The target was non-specific lipid-transfer protein 1 from Nicotiana tabacum.

Target sequence: AITCGQVTSNLAPCLAYLRNTGPLGRCCGGVKALVNSARTTEDRQIACTCLKSAAGAISGINLGKAAGLPSTCGVNIPYKISPSTDCSKVQ

Starting minibinder sequence: SKRYMRMVRRQYDELTTYIASLKRAKAEAEKNKGDEEADEEIEDLTIKLEFLQGLRKAHLKMLKAA

Modelled complex:
Amino acid sequence: AITCGQVTSNLAPCLAYLRNTGPLGRCCGGVKALVNSARTTEDRQIACTCLKSAAGAISGINLGKAAGLPSTCGVNIPYKISPSTDCSKVQ
Amino acid sequence: SKRYMRMVRRQYDELTTYIASLKRAKAEAEKNKGDEEADEEIEDLTIKLEFLQGLRKAHLKMLKAA
Repeated sequence: AITCGQVTSNLAPCLAYLRNTGPLGRCCGGVKALVNSARTTEDRQIACTCLKSAAGAISGINLGKAAGLPSTCGVNIPYKISPSTDCSKVQ
Repeated sequence: SKRYMRMVRRQYDELTTYIASLKRAKAEAEKNKGDEEADEEIEDLTIKLEFLQGLRKAHLKMLKAA
């Protein structure tokens, strides 16, 4: 199963963009790598939970940019990246 | 669901262990502060630790609410 450590490693390049302090940079490459590594329902629930936790806990995150990140990077993520998402329902 | 909350607890425990290991790695790198490679590692670990500490805090909040 994937871990929040792996999720963090993939999405660390997105932090500046999500905080409005920098460009996308290598962010979308990390997002695509995360999507490709999340192969099971459990993996997708773990990723959802890690991203939900990040969106809710990390200071200065632009929630609109977080929710829009899949569209921005051209990937399909079957849940909203948001502090309010119910990750237990993710398939 | 109990299965989902067990997964949240596992992730919380893994985050606790991983954060501790990265703090030790960062402290070790700081002994060579000023060296180009060490300074890059310190910056990378600082960003990573900020992410992980936030995640751990949010997971704890979920566990307390259950």

Every structure and binding outcome described here was computed, and none was measured in an experiment.

The first design changed binder Met7, in helix 1, to Leu. The methionine had rested against target Gln45 and Ile46. Per the model, the substitution probably did little to affinity, and the starting design remained the best so far. Leucine kept the contact with target Ile46 and gave up Gln45, which suggested that the longer reach of methionine added little.

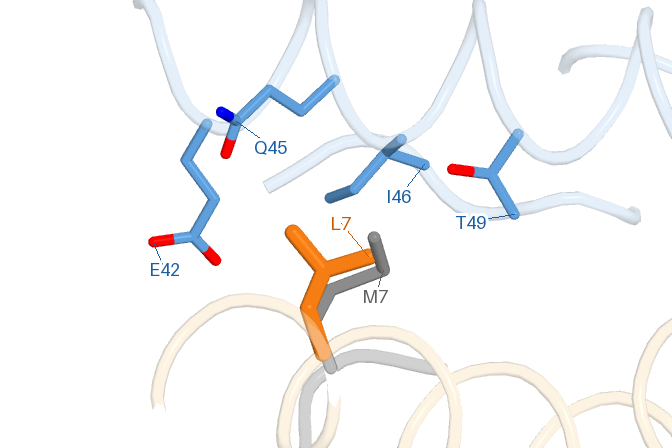
Binder Met7 to Leu, with the old side chain in gray, the new one in orange, and target Glu42, Gln45, Ile46 and Thr49 in blue. Here and below, any dashes link polar atoms that lie close in one sampled model; the text follows the consensus of the predictions, so the two can differ.

The next design combined binder Leu15 to Pro, in helix 1, with Ile47 to Ser, in helix 2. The leucine had contacted target Cys4, while the isoleucine had grazed the target's own Leu15. Predicted binding weakened relative to the best design so far, and neither substitution was kept. Proline made no lasting contact, serine still grazed target Leu15, and binder His59 and Met62 lost their packing against target Thr49. Proline tends to disrupt helices, making it a plausible cause, but the two effects were not separated.

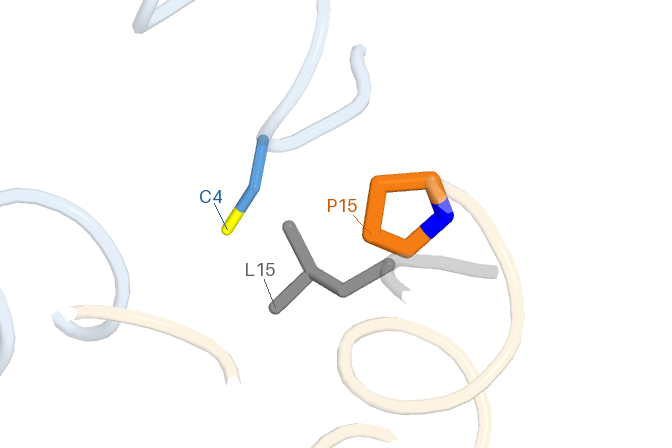
Binder Leu15 to Pro, shown with target Cys4.

Binder Gly54, in helix 2, had only brushed target Ala57 and was changed to Asp. Predicted binding moved sharply downward, so glycine stayed. The aspartate lay against target Ile58, and the nearby binder Leu55 and His59 lost packing against target Cys4 and Thr49, respectively. A carboxylate is costly to shield from water, and placing one against a nonpolar patch probably unsettled the fit of the helix.

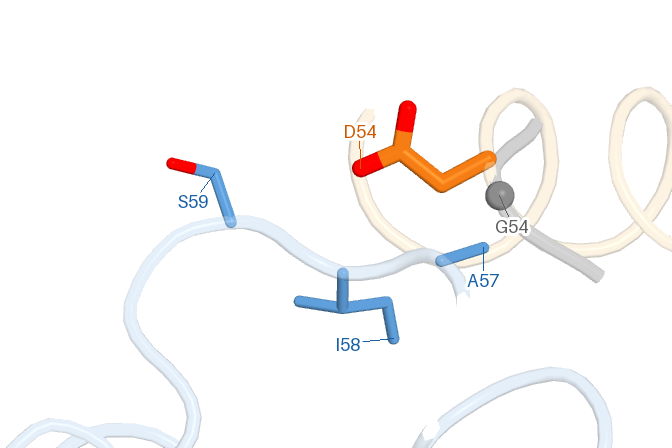
Binder Gly54 to Asp, shown with target Ala57, Ile58 and Ser59.

Farther along helix 2, binder His59 was changed to Ser. The histidine had leaned on target Thr49 and formed a hydrogen bond with target Ser53. In the prediction, this design looked like a large step backward, and it was set aside. The model could not place the binder reliably, so no new contacts could be read. Serine can also form hydrogen bonds, but it was probably too short to replace a ring that reached both target residues.

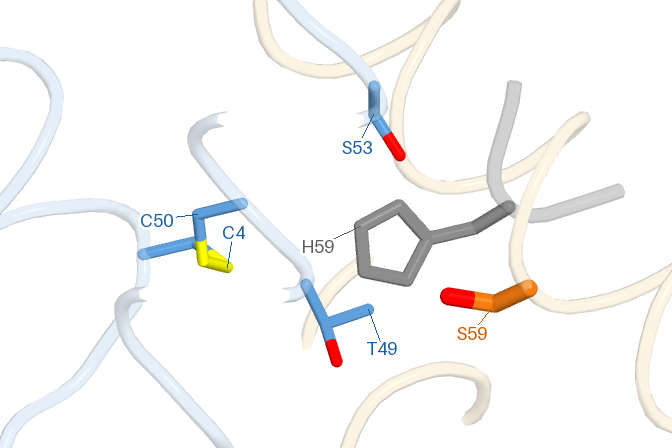
Binder His59 to Ser, shown with target Cys4, Thr49, Cys50 and Ser53.

Binder Lys48 to Thr altered a helix 2 residue in light contact with target Thr8 and Ser9. For predicted binding, the substitution was about neutral, and it was not carried forward. Threonine had no consistent target partner. Elsewhere, binder Tyr4 gained contact with target Gln45, and binder Leu55 lost target Cys4. The lysine's glancing contacts apparently contributed little in this background.

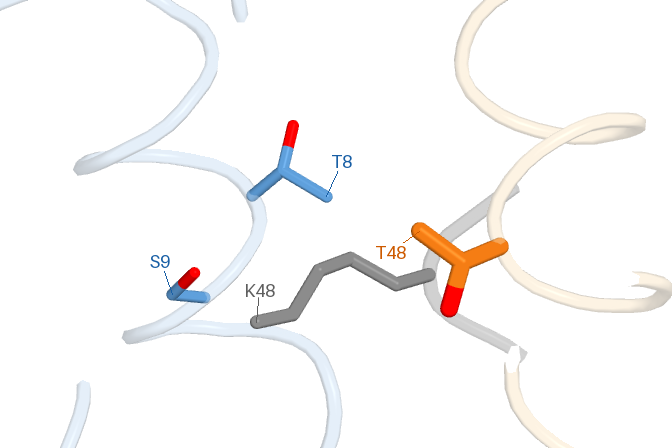
Binder Lys48 to Thr, shown with target Thr8 and Ser9.

In helix 1, binder Glu14, which had just reached target Thr3, was changed to Phe. Modelled engagement with the target likely remained steady, and the starting design kept its place. The ring settled against target Thr3 and Gly5, and helix 2 gained contacts with target Thr8 and Ala12, but binder Gln11 lost target Ile46. The gains and the loss may have cancelled; added contact did not by itself make a better design.

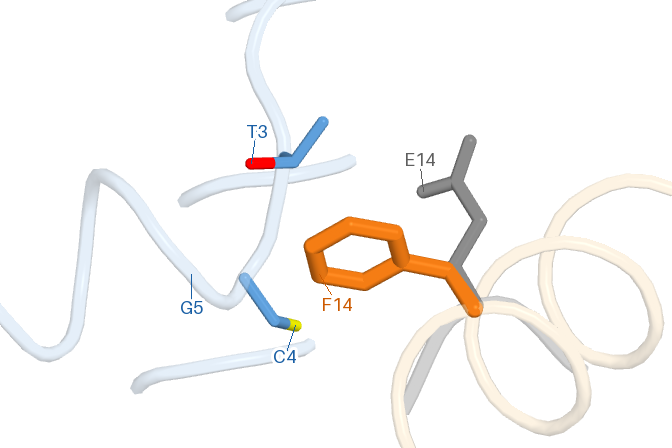
Binder Glu14 to Phe, shown with target Thr3, Cys4 and Gly5.

Near the start of helix 1, binder Tyr4 was changed to Lys. The tyrosine had hydrogen-bonded to target Thr49 and lain against target Cys87 and Ser88. According to the model, this probably lowered affinity a great deal, and tyrosine was retained. The new lysine sat close to target Lys52, while binder Ala58 and His59 lost packing against target Ser53 and Thr49, respectively. Repulsion between the positive charges, together with the loss of the ring's nonpolar surface, was the likely cause.

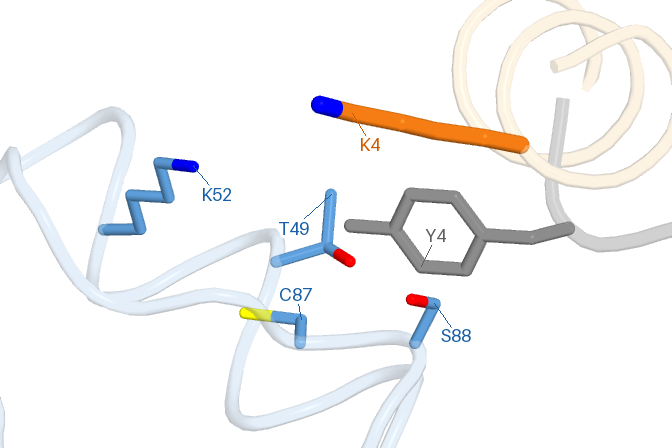
Binder Tyr4 to Lys, shown with target Thr49, Lys52, Cys87 and Ser88.

Binder Arg10 to His replaced a helix 1 residue that had no persistent contact with the target. Computed binding was essentially unchanged relative to the best design so far, and arginine stayed. Histidine found no regular partner either, as would be expected of a position at the margin of the interface.

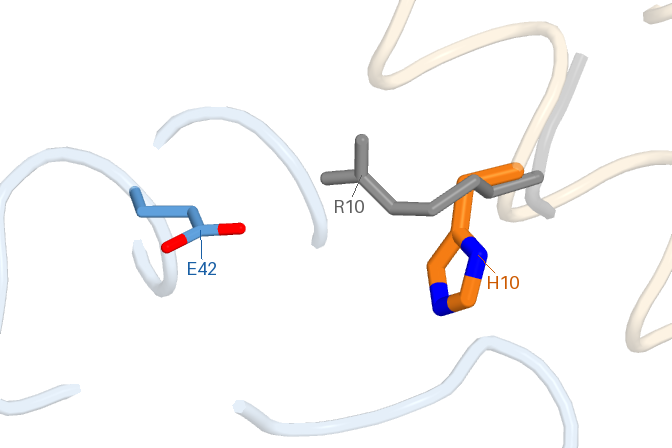
Binder Arg10 to His, shown with target Glu42.

Binder Phe51, in helix 2, was changed to Ile. Its ring had sat among target Thr8, Leu15, Ala54 and Ile58. The direction of predicted binding was upward, and this became the best design so far. Isoleucine kept target Thr8, Leu15 and Ile58 and exchanged Ala54 for Ala12. This largely nonpolar patch seemed to accommodate a compact, branched side chain more comfortably than a broad aromatic ring.

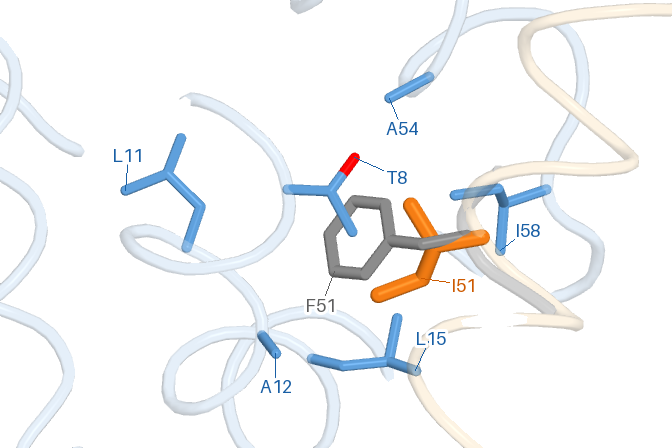
Binder Phe51 to Ile, shown with target Thr8, Leu11, Ala12, Leu15, Ala54 and Ile58.

On that background, binder Tyr18 to Phe and Leu55 to Ile were made together. The tyrosine, in helix 1, had touched target Gly5, and the leucine, in helix 2, had touched target Cys4, Ser53 and Ala54. The pair looked like an improvement in the model, and both were carried forward. Each new residue kept those partners, while the hydrogen bond from binder Gln11 moved from the backbone of target Cys4 to that of Ile46. A subtly better nonpolar fit was possible, but the contacts gave no clear explanation, and neither substitution could be credited alone.

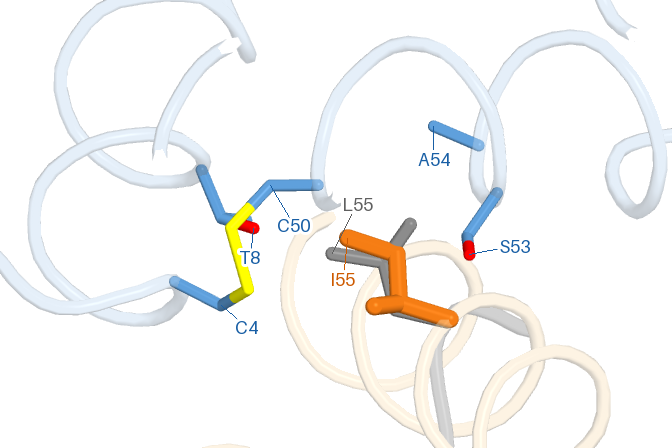
Binder Leu55 to Ile, shown with target Cys4, Thr8, Cys50, Ser53 and Ala54.

Binder Glu50 to Asp shortened a helix 2 side chain that had formed a salt bridge with target Arg19. The substitution was detrimental to predicted binding and was not kept. Aspartate made no stable target contact, and the neighboring binder Ile51 lost target Ala12 and Leu15. Since the charge was the same, the likely issue was reach: glutamate's extra methylene group let it meet the arginine.

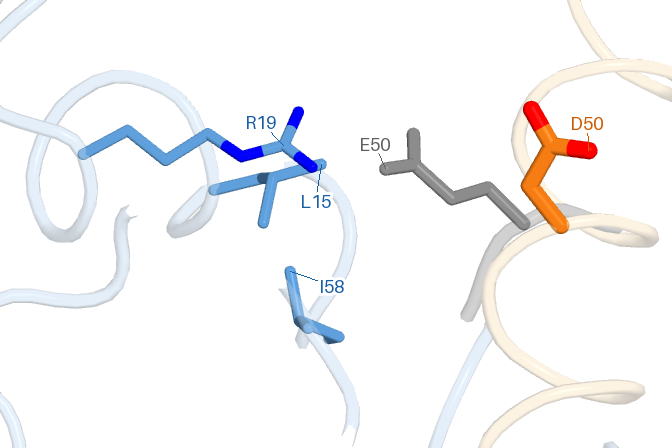
Binder Glu50 to Asp, shown with target Leu15, Arg19 and Ile58.

Binder Gly54, still in faint contact with target Ala57, was next changed to Tyr. This design's modelled engagement with the target likely faded, and glycine again stayed. The ring lay across target Ala57 and Ile58, but binder Glu50 lost its salt bridge to target Arg19, and binder Lys48 lost target Thr8. Taken with the aspartate result, this suggested that helix 2 passed too close to the target here to take a sizable side chain without shifting.

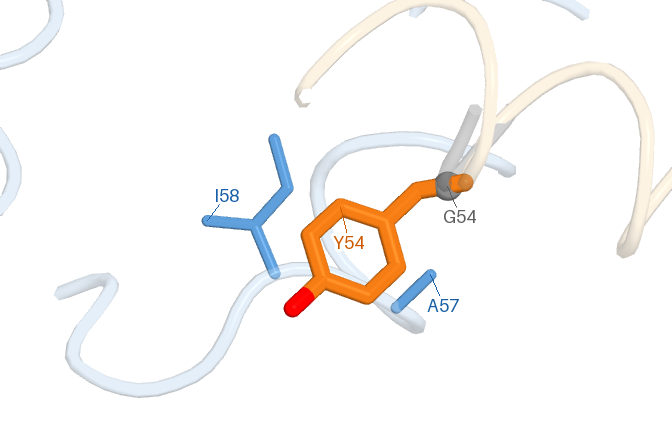
Binder Gly54 to Tyr, shown with target Ala57 and Ile58.

Another design changed binder Ile51 to Tyr. The isoleucine had nestled among target Thr8, Ala12, Leu15 and Ile58. Per the model, the substitution probably reduced affinity, so isoleucine was retained. Tyrosine kept target Leu15 and Ile58 and hydrogen-bonded to Arg19, but it left Thr8 and Ala12, and the salt bridge from binder Glu50 disappeared. As with phenylalanine, a ring seemed to suit this patch less well, and the new hydrogen bond apparently did not repay the losses.

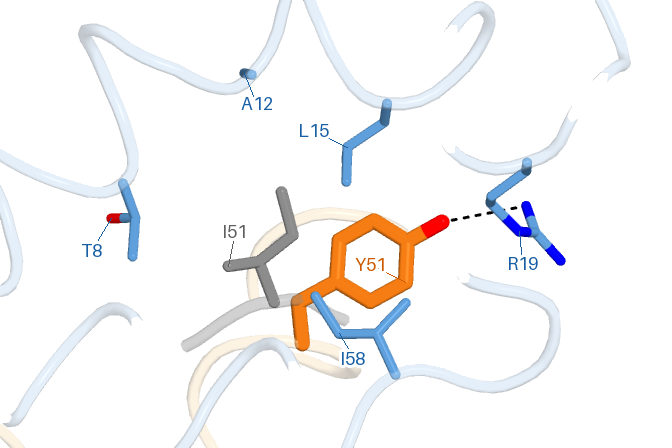
Binder Ile51 to Tyr, shown with target Thr8, Ala12, Leu15, Arg19 and Ile58.

Binder Leu52, which had rested on target Thr8 from helix 2, was changed to Ala. Predicted binding improved relative to the best design so far, and the substitution was carried forward. Alanine only skimmed target Thr8. However, binder Gln11 gained packing against target Thr3 and Cys4, and its hydrogen bond returned from the backbone of target Ile46 to that of Cys4. The benefit may have been indirect, with less bulk letting helix 1 settle against the target's N-terminal segment.

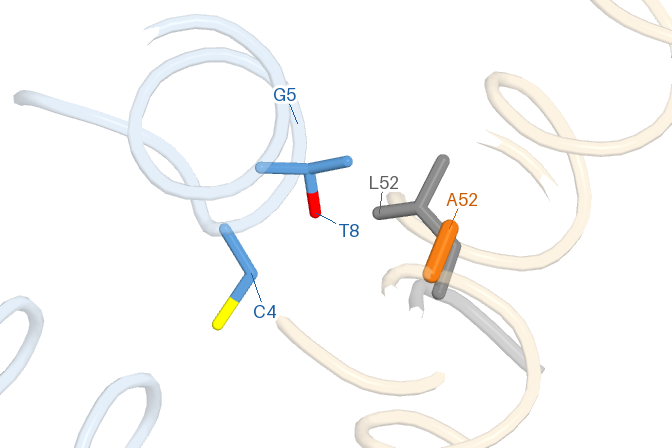
Binder Leu52 to Ala, shown with target Cys4, Gly5 and Thr8.

Binder Gln11 was then changed to Tyr. The glutamine had contacted target Thr3, Cys4 and Ile46 and hydrogen-bonded to the Cys4 backbone. Computed binding went steeply downward, and glutamine stayed. Tyrosine still touched target Thr3 and Ile46 and bonded to the backbone of Ile2, but it lost both interactions with Cys4. The slim amide probably fitted this space in a way that a rigid ring, with its hydroxyl farther out, could not.

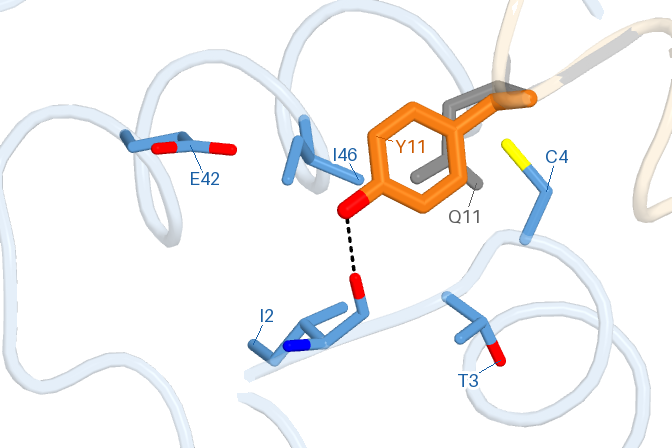
Binder Gln11 to Tyr, shown with target Ile2, Thr3, Cys4, Glu42 and Ile46.

Near the end of helix 2, binder Met62, which had lain against target Thr49, was changed to Leu. In the prediction this looked like a wash, and it was not adopted. Leucine made only glancing contact with target Thr49, Lys52 and Ser53, and binder Tyr4 lost its packing against Thr49. This edge of the interface appeared to tolerate a looser fit.

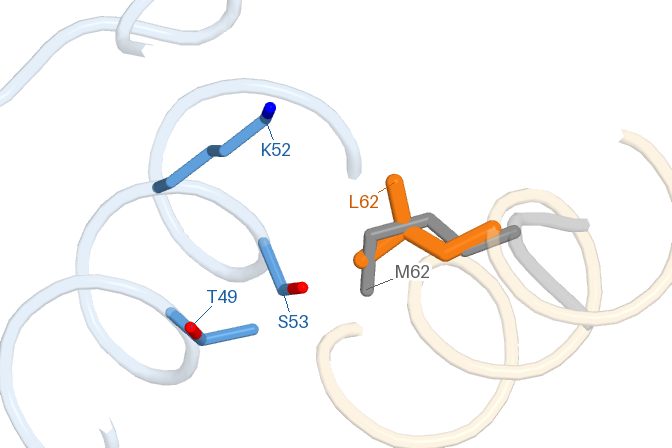
Binder Met62 to Leu, shown with target Thr49, Lys52 and Ser53.

Binder Tyr4 to Leu replaced the ring that had touched target Thr49, Cys87 and Ser88 and hydrogen-bonded to Thr49. For modelled binding, the substitution was roughly neutral, and tyrosine stayed. Leucine touched the same residues without the hydrogen bond. Binder Arg3 gained a salt bridge to target Glu42 and a hydrogen bond to Gln45, while binder Ile51 lost target Leu11 and Leu15. Set beside the lysine result, this suggested that uncharged bulk mattered more than the hydroxyl, although the new polar contacts may have compensated.

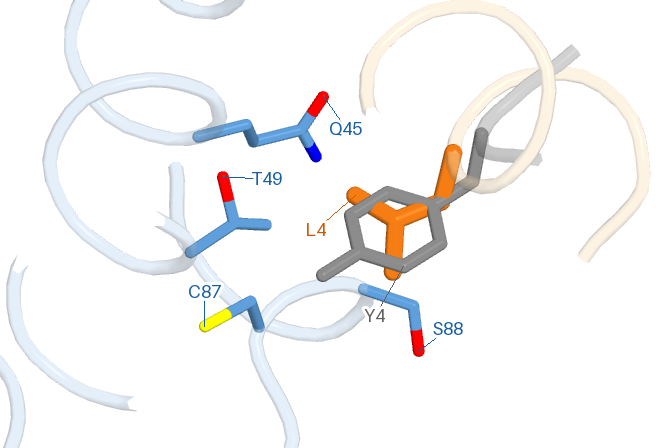
Binder Tyr4 to Leu, shown with target Gln45, Thr49, Cys87 and Ser88.

Binder Phe18 to Ser was paired with Ala58 to Tyr. The phenylalanine had covered target Gly5 and Thr8, and the alanine, in helix 2, had touched target Ser53. Predicted engagement likely held steady, and neither substitution was kept. Serine scarcely reached target Gly5, whereas tyrosine spread over target Lys52, Ser53, Gly56 and Ala57 and hydrogen-bonded to the backbone of Pro83. A loss at one site may have offset a gain at the other, but neither was tested alone.

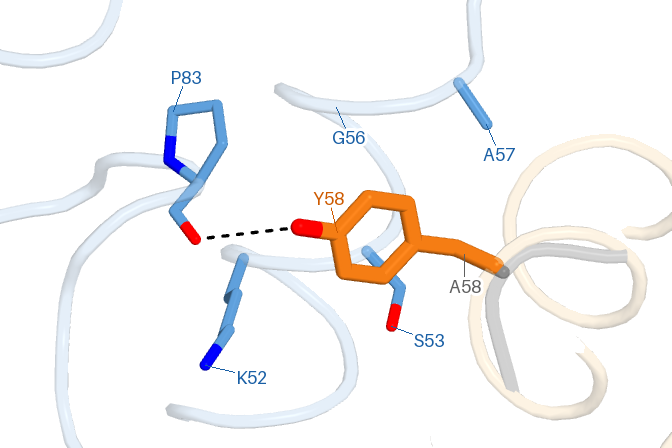
Binder Ala58 to Tyr, shown with target Lys52, Ser53, Gly56, Ala57 and Pro83.

The best design overall carried Tyr18 to Phe, Phe51 to Ile, Leu52 to Ala and Leu55 to Ile. It ranked far above the start in predicted binding, and its interface was modelled with confidence.

Its sequence was: SKRYMRMVRRQYDELTTFIASLKRAKAEAEKNKGDEEADEEIEDLTIKLEIAQGIRKAHLKMLKAA

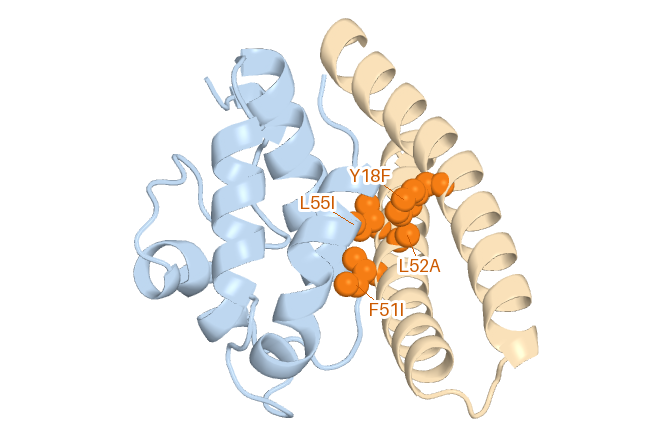
The whole final complex, with the target in pale blue, the binder in pale orange, and the side chains that differ from the start as orange spheres.

Against this target, the predictions favored a binder whose second helix presented compact nonpolar side chains. Binder Ile51 sat among target Thr8, Leu11, Ala12, Leu15 and Ile58, and was preferred to either aromatic residue tried there. Alanine was preferred to leucine at binder position 52. Binder Ile55, against target Cys4, Cys50, Ser53 and Ala54, and binder Phe18, over target Gly5 and Thr8, were favored as a pair. Binder position 4 suited an uncharged, fairly large side chain, tyrosine or leucine, against target Thr49, Cys87 and Ser88.

The predictions also favored polar side chains of suitable length and shape: binder Gln11 at the backbone of target Cys4, binder His59 at target Thr49 and Ser53, and binder Glu50 at target Arg19. Binder positions 7, 10, 14, 48 and 62 tolerated the one substitution tried at each. Binder Arg10, Glu14 and Lys48 made firmer contacts in the best design, however, including a salt bridge from Arg10 to target Glu42, so their earlier tolerance might not carry over.

The binder changes that the predictions disfavored were a positive charge at position 4 near target Lys52, aspartate or tyrosine in place of Gly54, tyrosine at position 11 or 51, and shorter side chains at positions 50 and 59. Proline within helix 1 was also suspect, though it was tried only alongside another substitution.